# A Nanobody Against the Strand and Helix of a PqqD Protein

The surface our nanobody covers combines a beta strand, the face of a nearby helix and an acidic loop leading into that helix. It belongs to a PqqD family protein from Microbacterium.

The target sequence: MSSRYAIAPEVAWVDGTDGGRAQSIAYIARLDTAQLFELKDAAWLIWVLLDEGIDTADALRTEVDTLDAVVDFGPDGIEGFLSALEQTGLLVAA

The starting nanobody: QVQLVETGGGLVQPGGSLKLSCAASGSDIRSYIMGWYRQAPGKQRELVATMYYDIILDSEDSVKGRFTISRDNAKNTVYLQMNSLKPEDTAVYYCNARLIRDPGLEYWGQGTQVTVSS

The two are predicted to dock like this:
């Protein structure tokens, strides 16, 4: 029962782990508004998985379990986090 | 259903600091996108910063590095730490809560005045 999401076409980002950095941070910009975002730790992980094409809450949850990662986005879980990213324009419904 | 009460505003000199508080009652703020907005006289209300749960989602570029949104789950309270204040930061600051599972459901506080003047 999960919505599908895609990273919005106006979004550009760089992985903070690229270029020798040791930080799990995604640096993200909405190119249409010039708004800037930083997603860290669990949020970074979910963002990277979305970029890899894992695009529903159920699929993301399964992948998090496979990676033995700890993810806590509060009472609304991964679904709430995805909805928050959609409301800020970083994700669109696919 | 959610009541938001801002405190911590006041008069401060340029370069000074303030910490605003937004105490929420009636619901758990973890289910909301919490935010700070500001409105200067004669201008439209503008976003300062938002967060969902413990994750900072959006921060206005002009305040980045100077203002920090945070929260205390035990107190059901969201904060805005404001450093290196400038006269252009003078505005009424509003706390906002938008329910994640019903985006049309939005609440605003009454606002707190911040004045940066020598």
């Amino acid at each position: 029962m999960s919505s599908r999401y895609a990273i919005a076409p106006e979004v550009a980002w760089v992985d903070g782990t690229d270029g020798g950095r040791a930080q799990s941070i995604a640096y993200i910009a909405r190119l249409d508004t010039a708004q800037l975002f930083e997603l860290k730790d669990a949020a970074w992980l979910i963002w990277v998985l979305l970029d890899e094409g894992i695009d529903t809450a159920d699929a993301l949850r399964t992948e998090v379990d496979t990676l033995d990662a700890v993810v806590d986005f509060g009472p609304d879980g991964i679904e709430g986090f995805l909805s928050a990213l959609e409301q800020t324009g970083l994700l669109v419904a696919a | 259903q959610v009541q938001l009460v801002e405190t911590g505003g006041g008069l401060v000199q340029p370069g000074g600091s303030l910490k605003l508080s937004c105490a929420a009652s009636g619901s758990d703020i973890r289910s909301y996108i919490m935010g700070w907005y500001r409105q200067a006289p004669g201008k439209q209300r503008e976003l300062v910063a938002t967060m969902y749960y413990d994750i900072i989602l959006d921060s206005e570029d002009s305040v980045k590095g100077r203002f920090t949104i945070s929260r205390d789950n035990a107190k059901n309270t969201v904060y805005l730490q404001m450093n290196s204040l400038k006269p252009e930061d003078t505005a009424v600051y509003y706390c906002n809560a938008r329910l994640i599972r019903d985006p049309g459901l939005e609440y605003w506080g009454q606002g707190t005045q911040v004045t940066v003047s020598s």

All structures and outcomes here are computer predictions, with no experiment to confirm them. Residues are numbered sequentially along each chain, without an antibody numbering scheme. Each step mutates the parent sequence, meaning the best binder so far, and is compared with it.

## The helix face and CDR2

We begin with I33R and I100V. The binder's Ile33, in CDR1, rests on target Ala84 and Gln87, while its Ile100, in CDR3, covers target Asp76, Gly80, Ser83 and Ala84. True or false: this variant is predicted to bind less tightly?

True, and it is set aside. No reliable bound arrangement emerges. Arginine may be too long and polar for a spot against alanine, though it is not tested alone.

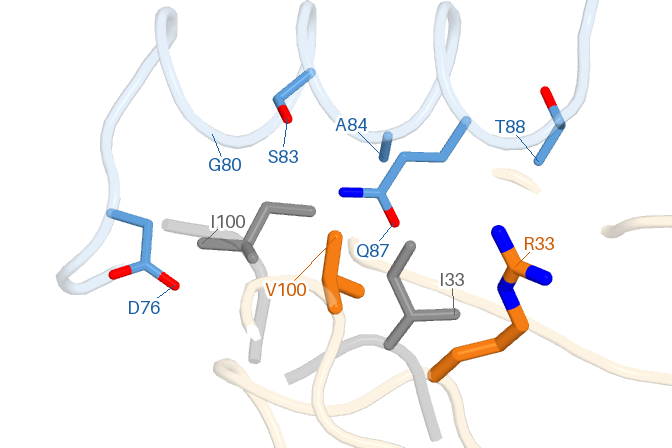
I33R and I100V near target Gly80, Ser83, Ala84 and Gln87, with old side chains gray, new ones orange and target residues blue. Here and below, any dashes link polar atoms that lie close in one sampled model; only those that persist from model to model count as bonds in the text.

Next come I55W and D58T in CDR2. Ile55 touches target Ala43, Phe73 and Phe81; the binder's Asp58 hydrogen-bonds to target Gln35 and leans on Phe37. Do these mutations leave predicted affinity where it is?

No, it rises greatly, and this becomes the parent sequence. Trp55 spreads across target Lys40, Ala42, Asp72, Phe73 and Phe81, while Thr58 keeps the Phe37 contact. The backbones of binder Trp55 and Leu57 now hydrogen-bond to those of target Lys40 and Glu38. This sheet-like pairing plausibly helps, but neither mutation can claim the credit alone.

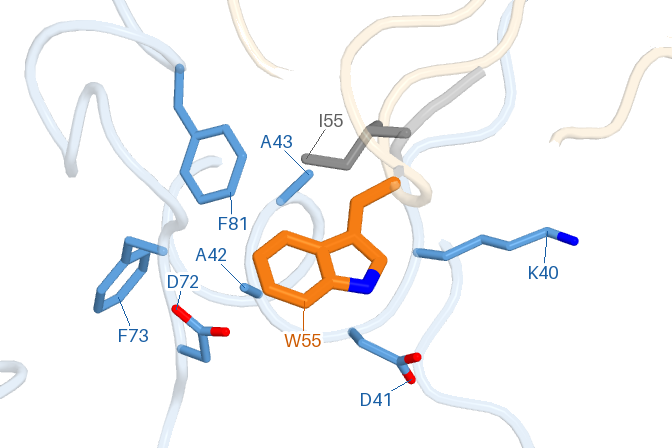
I55W among target Lys40, Ala42, Asp72, Phe73 and Phe81.

Ile100 still lies along the target helix, with backbone hydrogen bonds to its Ser83 and Gln87. Does I100V by itself impair binding?

No, predicted binding is about the same, and the parent sequence stays. Valine keeps the same contacts, so isoleucine's extra carbon seems dispensable. That points to I33R as the likely problem in the first step.

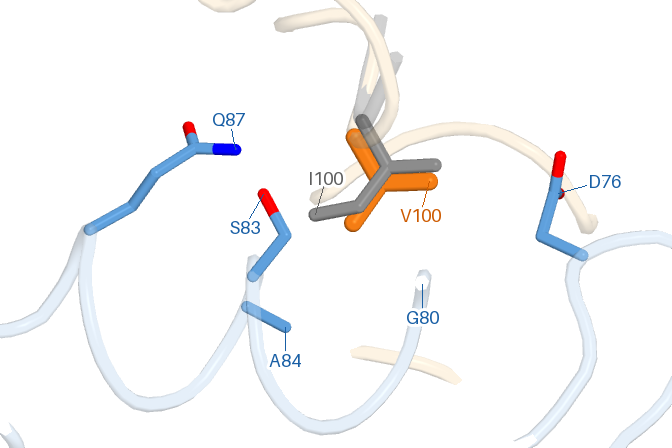
I100V against target Asp76, Gly80, Ser83, Ala84 and Gln87.

Now I100V joins S31D, I33Q and I56L. The binder's Ser31 hydrogen-bonds to target Asp76, its Ile33 sits on the helix, and its Ile56 meets target Leu39, Ala43 and Leu85. Would you expect affinity to move up or down?

Far down, in the prediction. Asp31, Gln33 and Leu56 only graze the target, and binder Tyr52 loses its hold on target Gly80 and Phe81. Placing one aspartate near another may cause repulsion, compounding the loss of nonpolar packing.

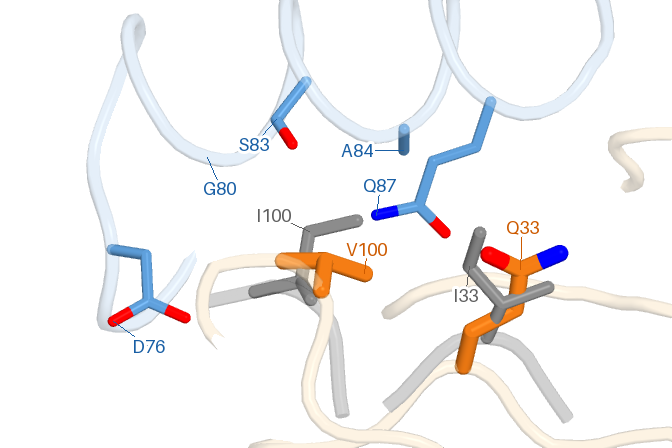
I33Q and I100V beside target Gly80, Ser83, Ala84 and Gln87.

## The rim of the interface

D54G removes a CDR2 side chain that only brushes target Lys40. Is binding up, down or flat?

Predicted binding is sharply down, and the nanobody has no convincing placement. So slight a contact cannot explain this; perhaps glycine's flexibility unsettles the CDR2 turn.

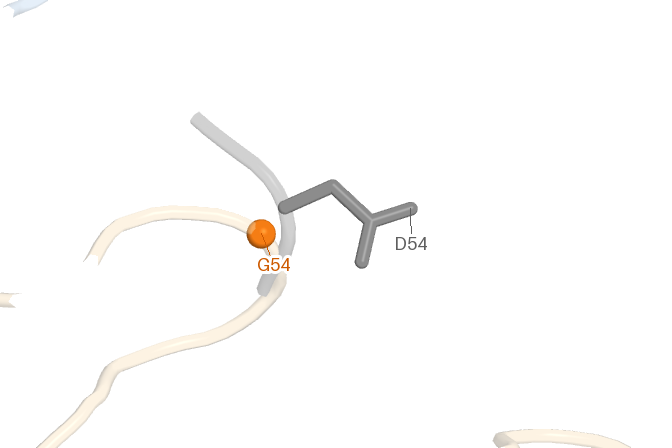
D54G, with no target residue near enough to be drawn.

In CDR3, Leu99 makes only glancing contact with target Gln87. True or false: L99R binds less tightly than the parent sequence?

True, by a wide predicted margin, with no dependable model of the complex. The contacts offer little explanation, although leucine may support the shape of CDR3 in a way that charged arginine cannot.

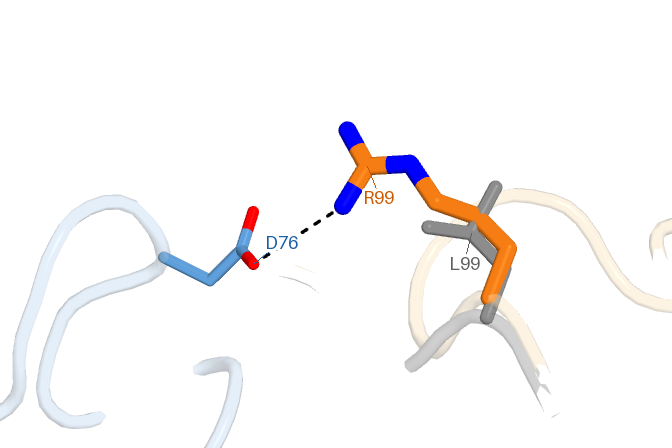
L99R shown with target Asp76.

D54E lengthens the acidic side chain near target Lys40, and S59M replaces a serine whose backbone pairs with target Leu36. Does affinity survive intact?

No, predicted affinity drops. Glu54 finds no steady partner, Met59 hardly reaches target Leu36, and the backbone bonds to target Glu38 and Lys40 also disappear. The likely cost is CDR2 peeling away from the strand.

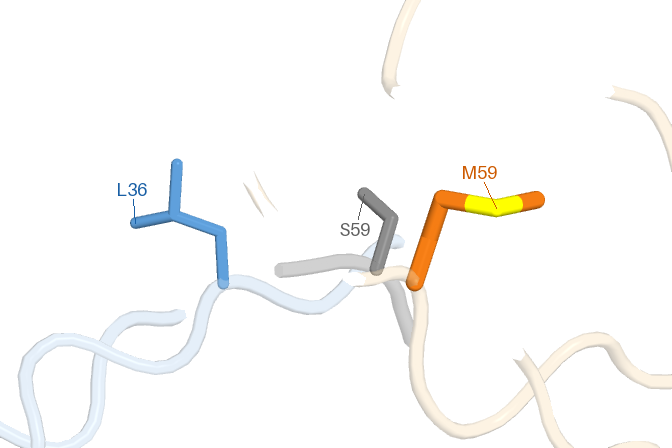
S59M next to target Leu36.

## CDR2 and CDR3 across the strand and helix

This step combines Y52R, Y53F, I100V and P103S. Tyr52 lies on target Gly80, Phe81 and Ala84, and Tyr53 hydrogen-bonds to target Asp72. In CDR3, Ile100 and Pro103 both meet target Gln87. Do the mutations impair binding?

Yes, predicted binding suffers badly, and the binder's position becomes uncertain. Since I100V is tolerated alone, suspicion falls on the others, which remove an aromatic ring, a hydroxyl and a rigid proline.

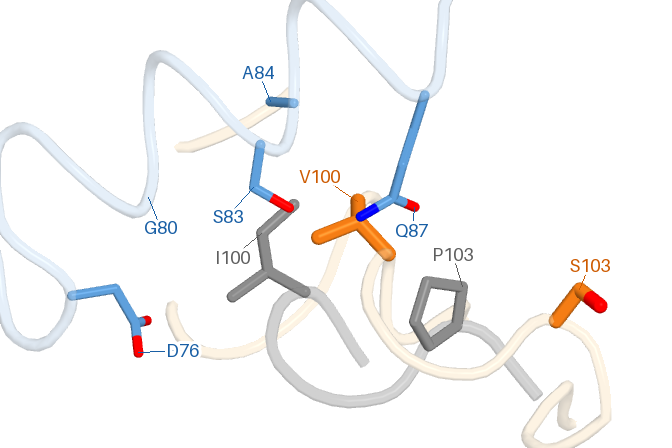
I100V and P103S overlaid on the parent's pose, near target Asp76, Ser83, Ala84 and Gln87.

The binder's Leu57 pairs its backbone with target Glu38 and rests against Lys40. Which way do you think L57W pushes affinity?

Down, according to the prediction. Trp57 reaches target Phe37 and Thr88, but the backbone bonds to target Glu38 and Lys40 are lost. Accommodating the large ring seems to cost more than its new contacts repay.

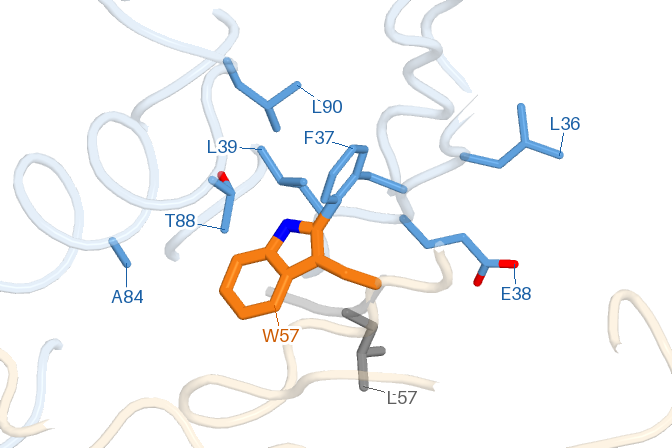
L57W among target Leu36, Phe37, Glu38 and Thr88.

Y53Q, L57D, T58Y and S59L all alter CDR2, at residues whose target partners include Asp72, Glu38, Phe37 and Leu36, respectively. Up, down or flat?

Computed binding goes down. Asp57 gains a salt bridge to target Lys40 and Tyr58 lies against target Gln35 and Phe37, but Gln53 and Leu59 scarcely make contact. The lost hydrogen bonds to target Asp72 and Leu36 may outweigh the gains in this combination.

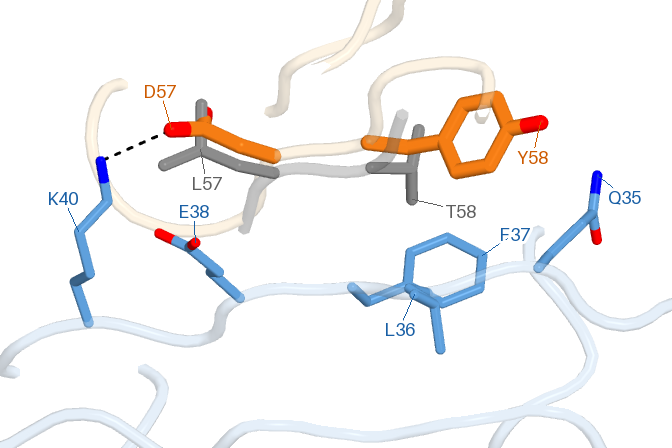
L57D and T58Y along target Gln35, Phe37, Glu38 and Lys40.

P103Y replaces the CDR3 proline that sits against target Gln87. True or false: the variant binds less tightly?

True, it is predicted to bind far less tightly, and no clear binding mode remains. Proline restricts its backbone, so a bulky, more flexible tyrosine could both loosen the loop and crowd the helix.

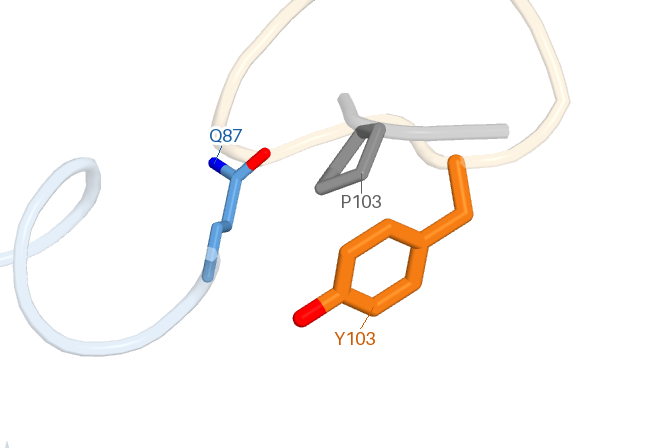
P103Y overlaid on the parent's pose, beside target Gln87.

R30K, I56V, L57F and I100R span all three CDRs. Arg30 touches target Pro75, the binder's Ile56 and Leu57 line the strand, and its Ile100 covers the helix. Is affinity preserved?

No, predicted affinity falls steeply, leaving no trustworthy contacts to inspect. Arginine may fit poorly where compact isoleucine and valine both work, but any of these mutations could contribute.

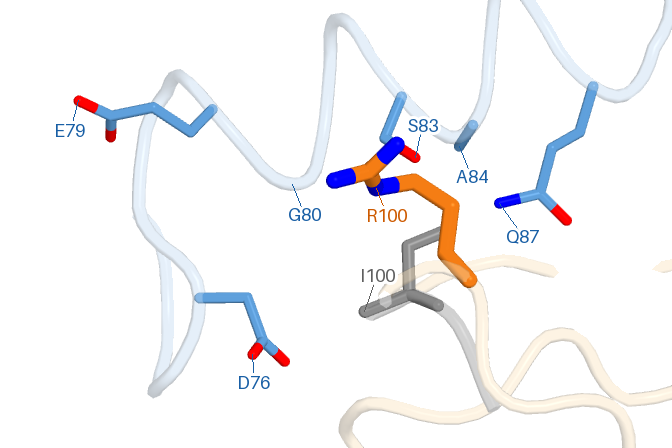
I100R overlaid on the parent's pose, near target Asp76, Glu79, Gly80 and Ser83.

Y52D changes the tyrosine over target Gly80, Phe81 and Ala84, while T58S trims the threonine on target Phe37. Does the pair harm binding?

Yes, severely in the prediction, which cannot place the binder with confidence. A reasonable suspect is Asp52, since it would bring a charge to a nonpolar patch previously covered by a ring.

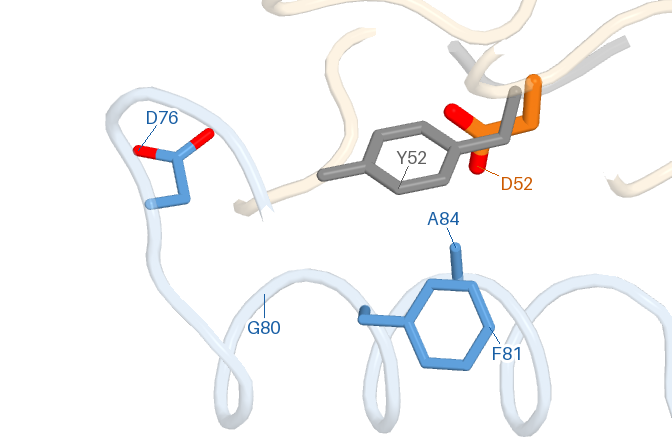
Y52D facing target Asp76, Gly80, Phe81 and Ala84.

## The acidic loop and its nonpolar neighbors

Consider S31R, Y53V, W55I and R101Q together. The binder's Ser31 and Arg101 both engage target Asp76, its Tyr53 bonds to target Asp72, and its Trp55 stretches from target Lys40 to Phe81. What is your guess, up or down?

Up: predicted affinity improves, and all four mutations enter the parent sequence. Arg31 rests on target Pro75 and takes over the salt bridge to Asp76, to which binder Gln101 hydrogen-bonds. The nanobody shifts, putting Val53 on target Phe81 and Ile55 against target Leu39, Phe81 and Leu85. Binder Asp54 now supplies the backbone bond to target Lys40. Smaller side chains may let CDR2 settle differently along the strand, though the individual contributions cannot be separated.

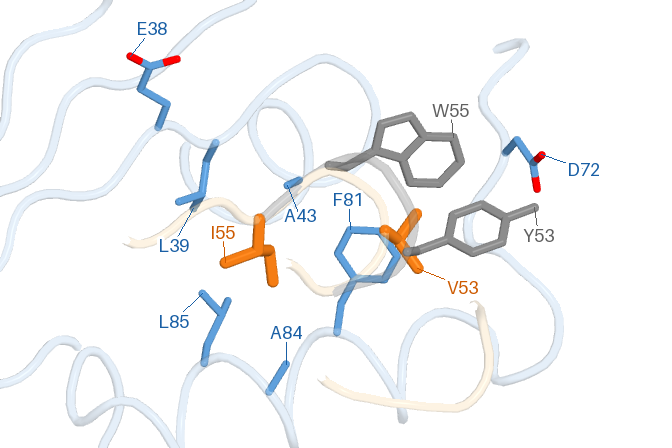
W55I and Y53V near target Leu39, Asp72, Phe81 and Leu85.

R30Q alters the arginine on target Pro75, and Y52T the tyrosine still covering target Gly80, Phe81 and Ala84. Does binding rise, fall or stay flat?

Modelled binding falls a long way, with no well-defined complex. Threonine is probably too short to replace the ring, although R30Q may share the blame.

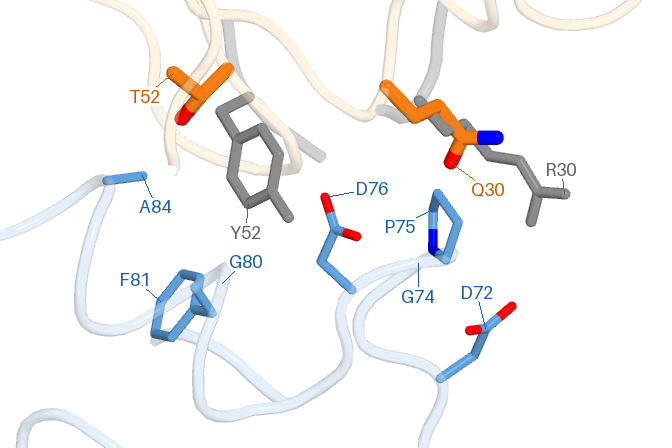
Y52T and R30Q with target Pro75, Asp76, Gly80, Phe81 and Ala84.

## The edge of the strand

The binder's Thr58 now pairs its backbone with target Leu36. True or false: T58Y weakens binding?

False, the variant is predicted to bind more tightly and becomes the parent sequence. Tyr58 keeps the same backbone bond, while binder Glu60 loses contact with target Leu36. These contacts do not explain the gain.

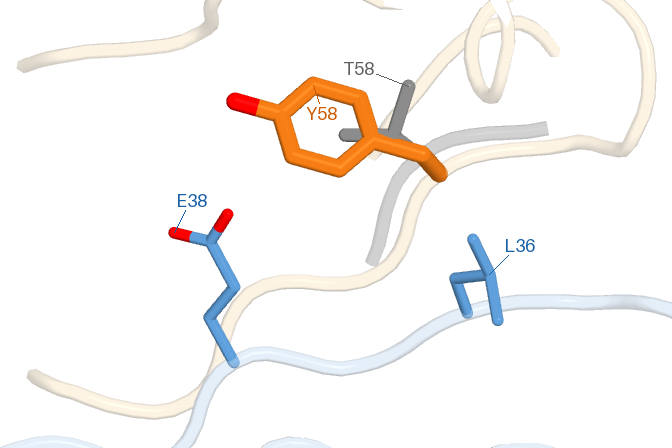
T58Y beside target Leu36 and Glu38.

Y58I puts a branched aliphatic side chain at that same position opposite target Leu36. Does it leave affinity intact?

No, predicted affinity drops, so tyrosine stays. The backbone bond persists here too. Isoleucine and threonine both branch close to the backbone and lack a ring, and either feature might matter.

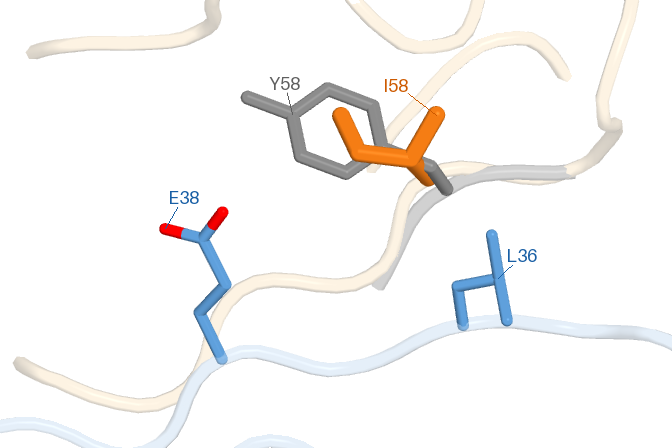
Y58I beside target Leu36 and Glu38.

## The helix around Gly80

Y52G strips away the side chain lying over target Gly80, Phe81 and Ala84. Does it impair binding?

Yes, predicted binding is much weaker, and the binder finds no assured position. Glycine and alanine leave a shallow, open surface on the target helix, which apparently needs a broad side chain to cover it.

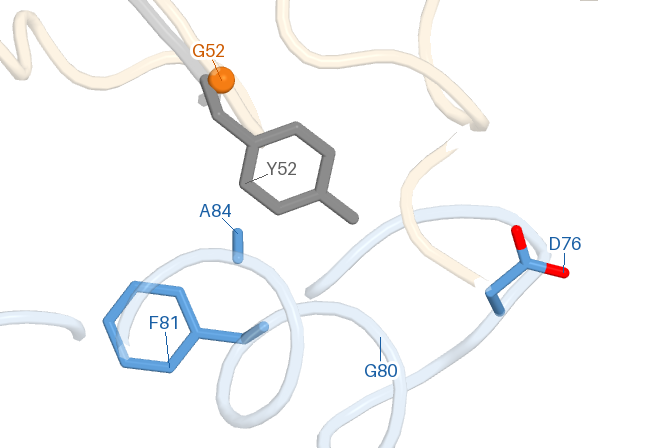
Y52G facing target Asp76, Gly80, Phe81 and Ala84.

Y52F removes only the hydroxyl from the same tyrosine on the same patch. Would you say affinity goes up or down?

Down, and the predicted loss is large. Phe52 still touches target Gly80, Phe81 and Ala84, but the binder shifts: its Val53 leaves target Phe81 and its Asp54 lets go of target Lys40. The hydroxyl may help position CDR2, though no hydrogen bond from it to the target is evident.

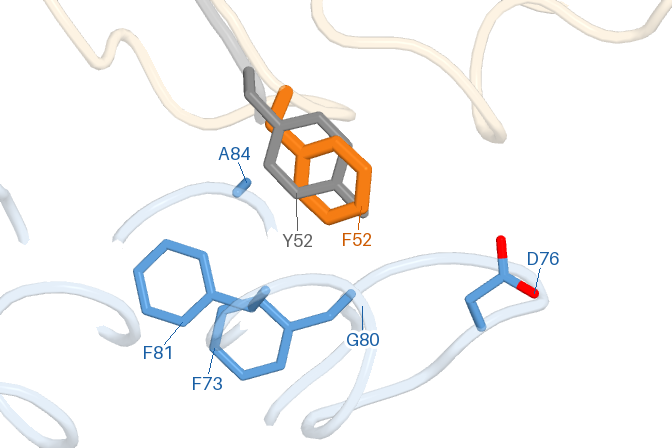
Y52F with target Phe73, Asp76, Gly80, Phe81 and Ala84.

## The whole interface

The best design carries S31R, Y53V, D58Y and R101Q relative to the start, with position 55 back at isoleucine. It is predicted to bind far better than the starting nanobody, through a confidently modelled interface.

Its sequence: QVQLVETGGGLVQPGGSLKLSCAASGSDIRRYIMGWYRQAPGKQRELVATMYVDIILYSEDSVKGRFTISRDNAKNTVYLQMNSLKPEDTAVYYCNARLIQDPGLEYWGQGTQVTVSS

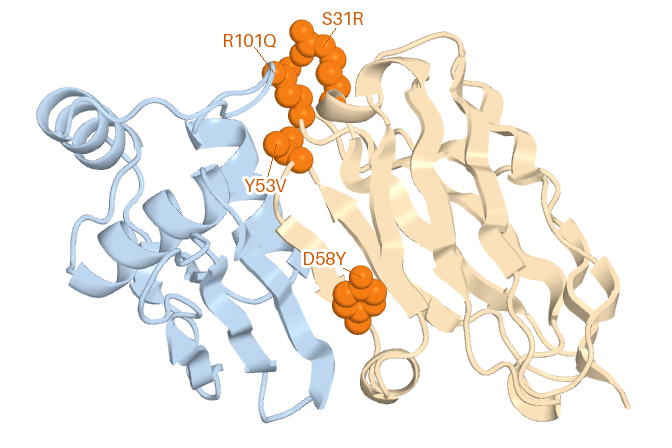
The final complex, with the target pale blue, the binder pale orange and side chains that differ from the start as orange spheres.

Along the strand, the predictions favor backbone pairing, with binder Asp54, Ile56 and Tyr58 meeting target Lys40, Glu38 and Leu36. Side chains still matter there: tyrosine outperforms threonine and isoleucine at 58.

On the helix, they favor tyrosine specifically at binder position 52, surrounded by compact nonpolar residues. Val53 and Ile55 cover target Phe81, Ile33 and Pro103 meet target Gln87, and position 100 accepts isoleucine or valine. At the acidic loop, the favored combination offers target Asp76 a positive charge from Arg31 and a hydrogen bond from Gln101.

The clearest changes to avoid in the binder are replacing Tyr52, even with phenylalanine, and introducing glycine at 54, tryptophan at 57, arginine at 99 or tyrosine at 103. Polar residues at 33 also look unfavorable, though they appear only in combinations. Even residues that hardly touch this target can matter greatly to predicted binding.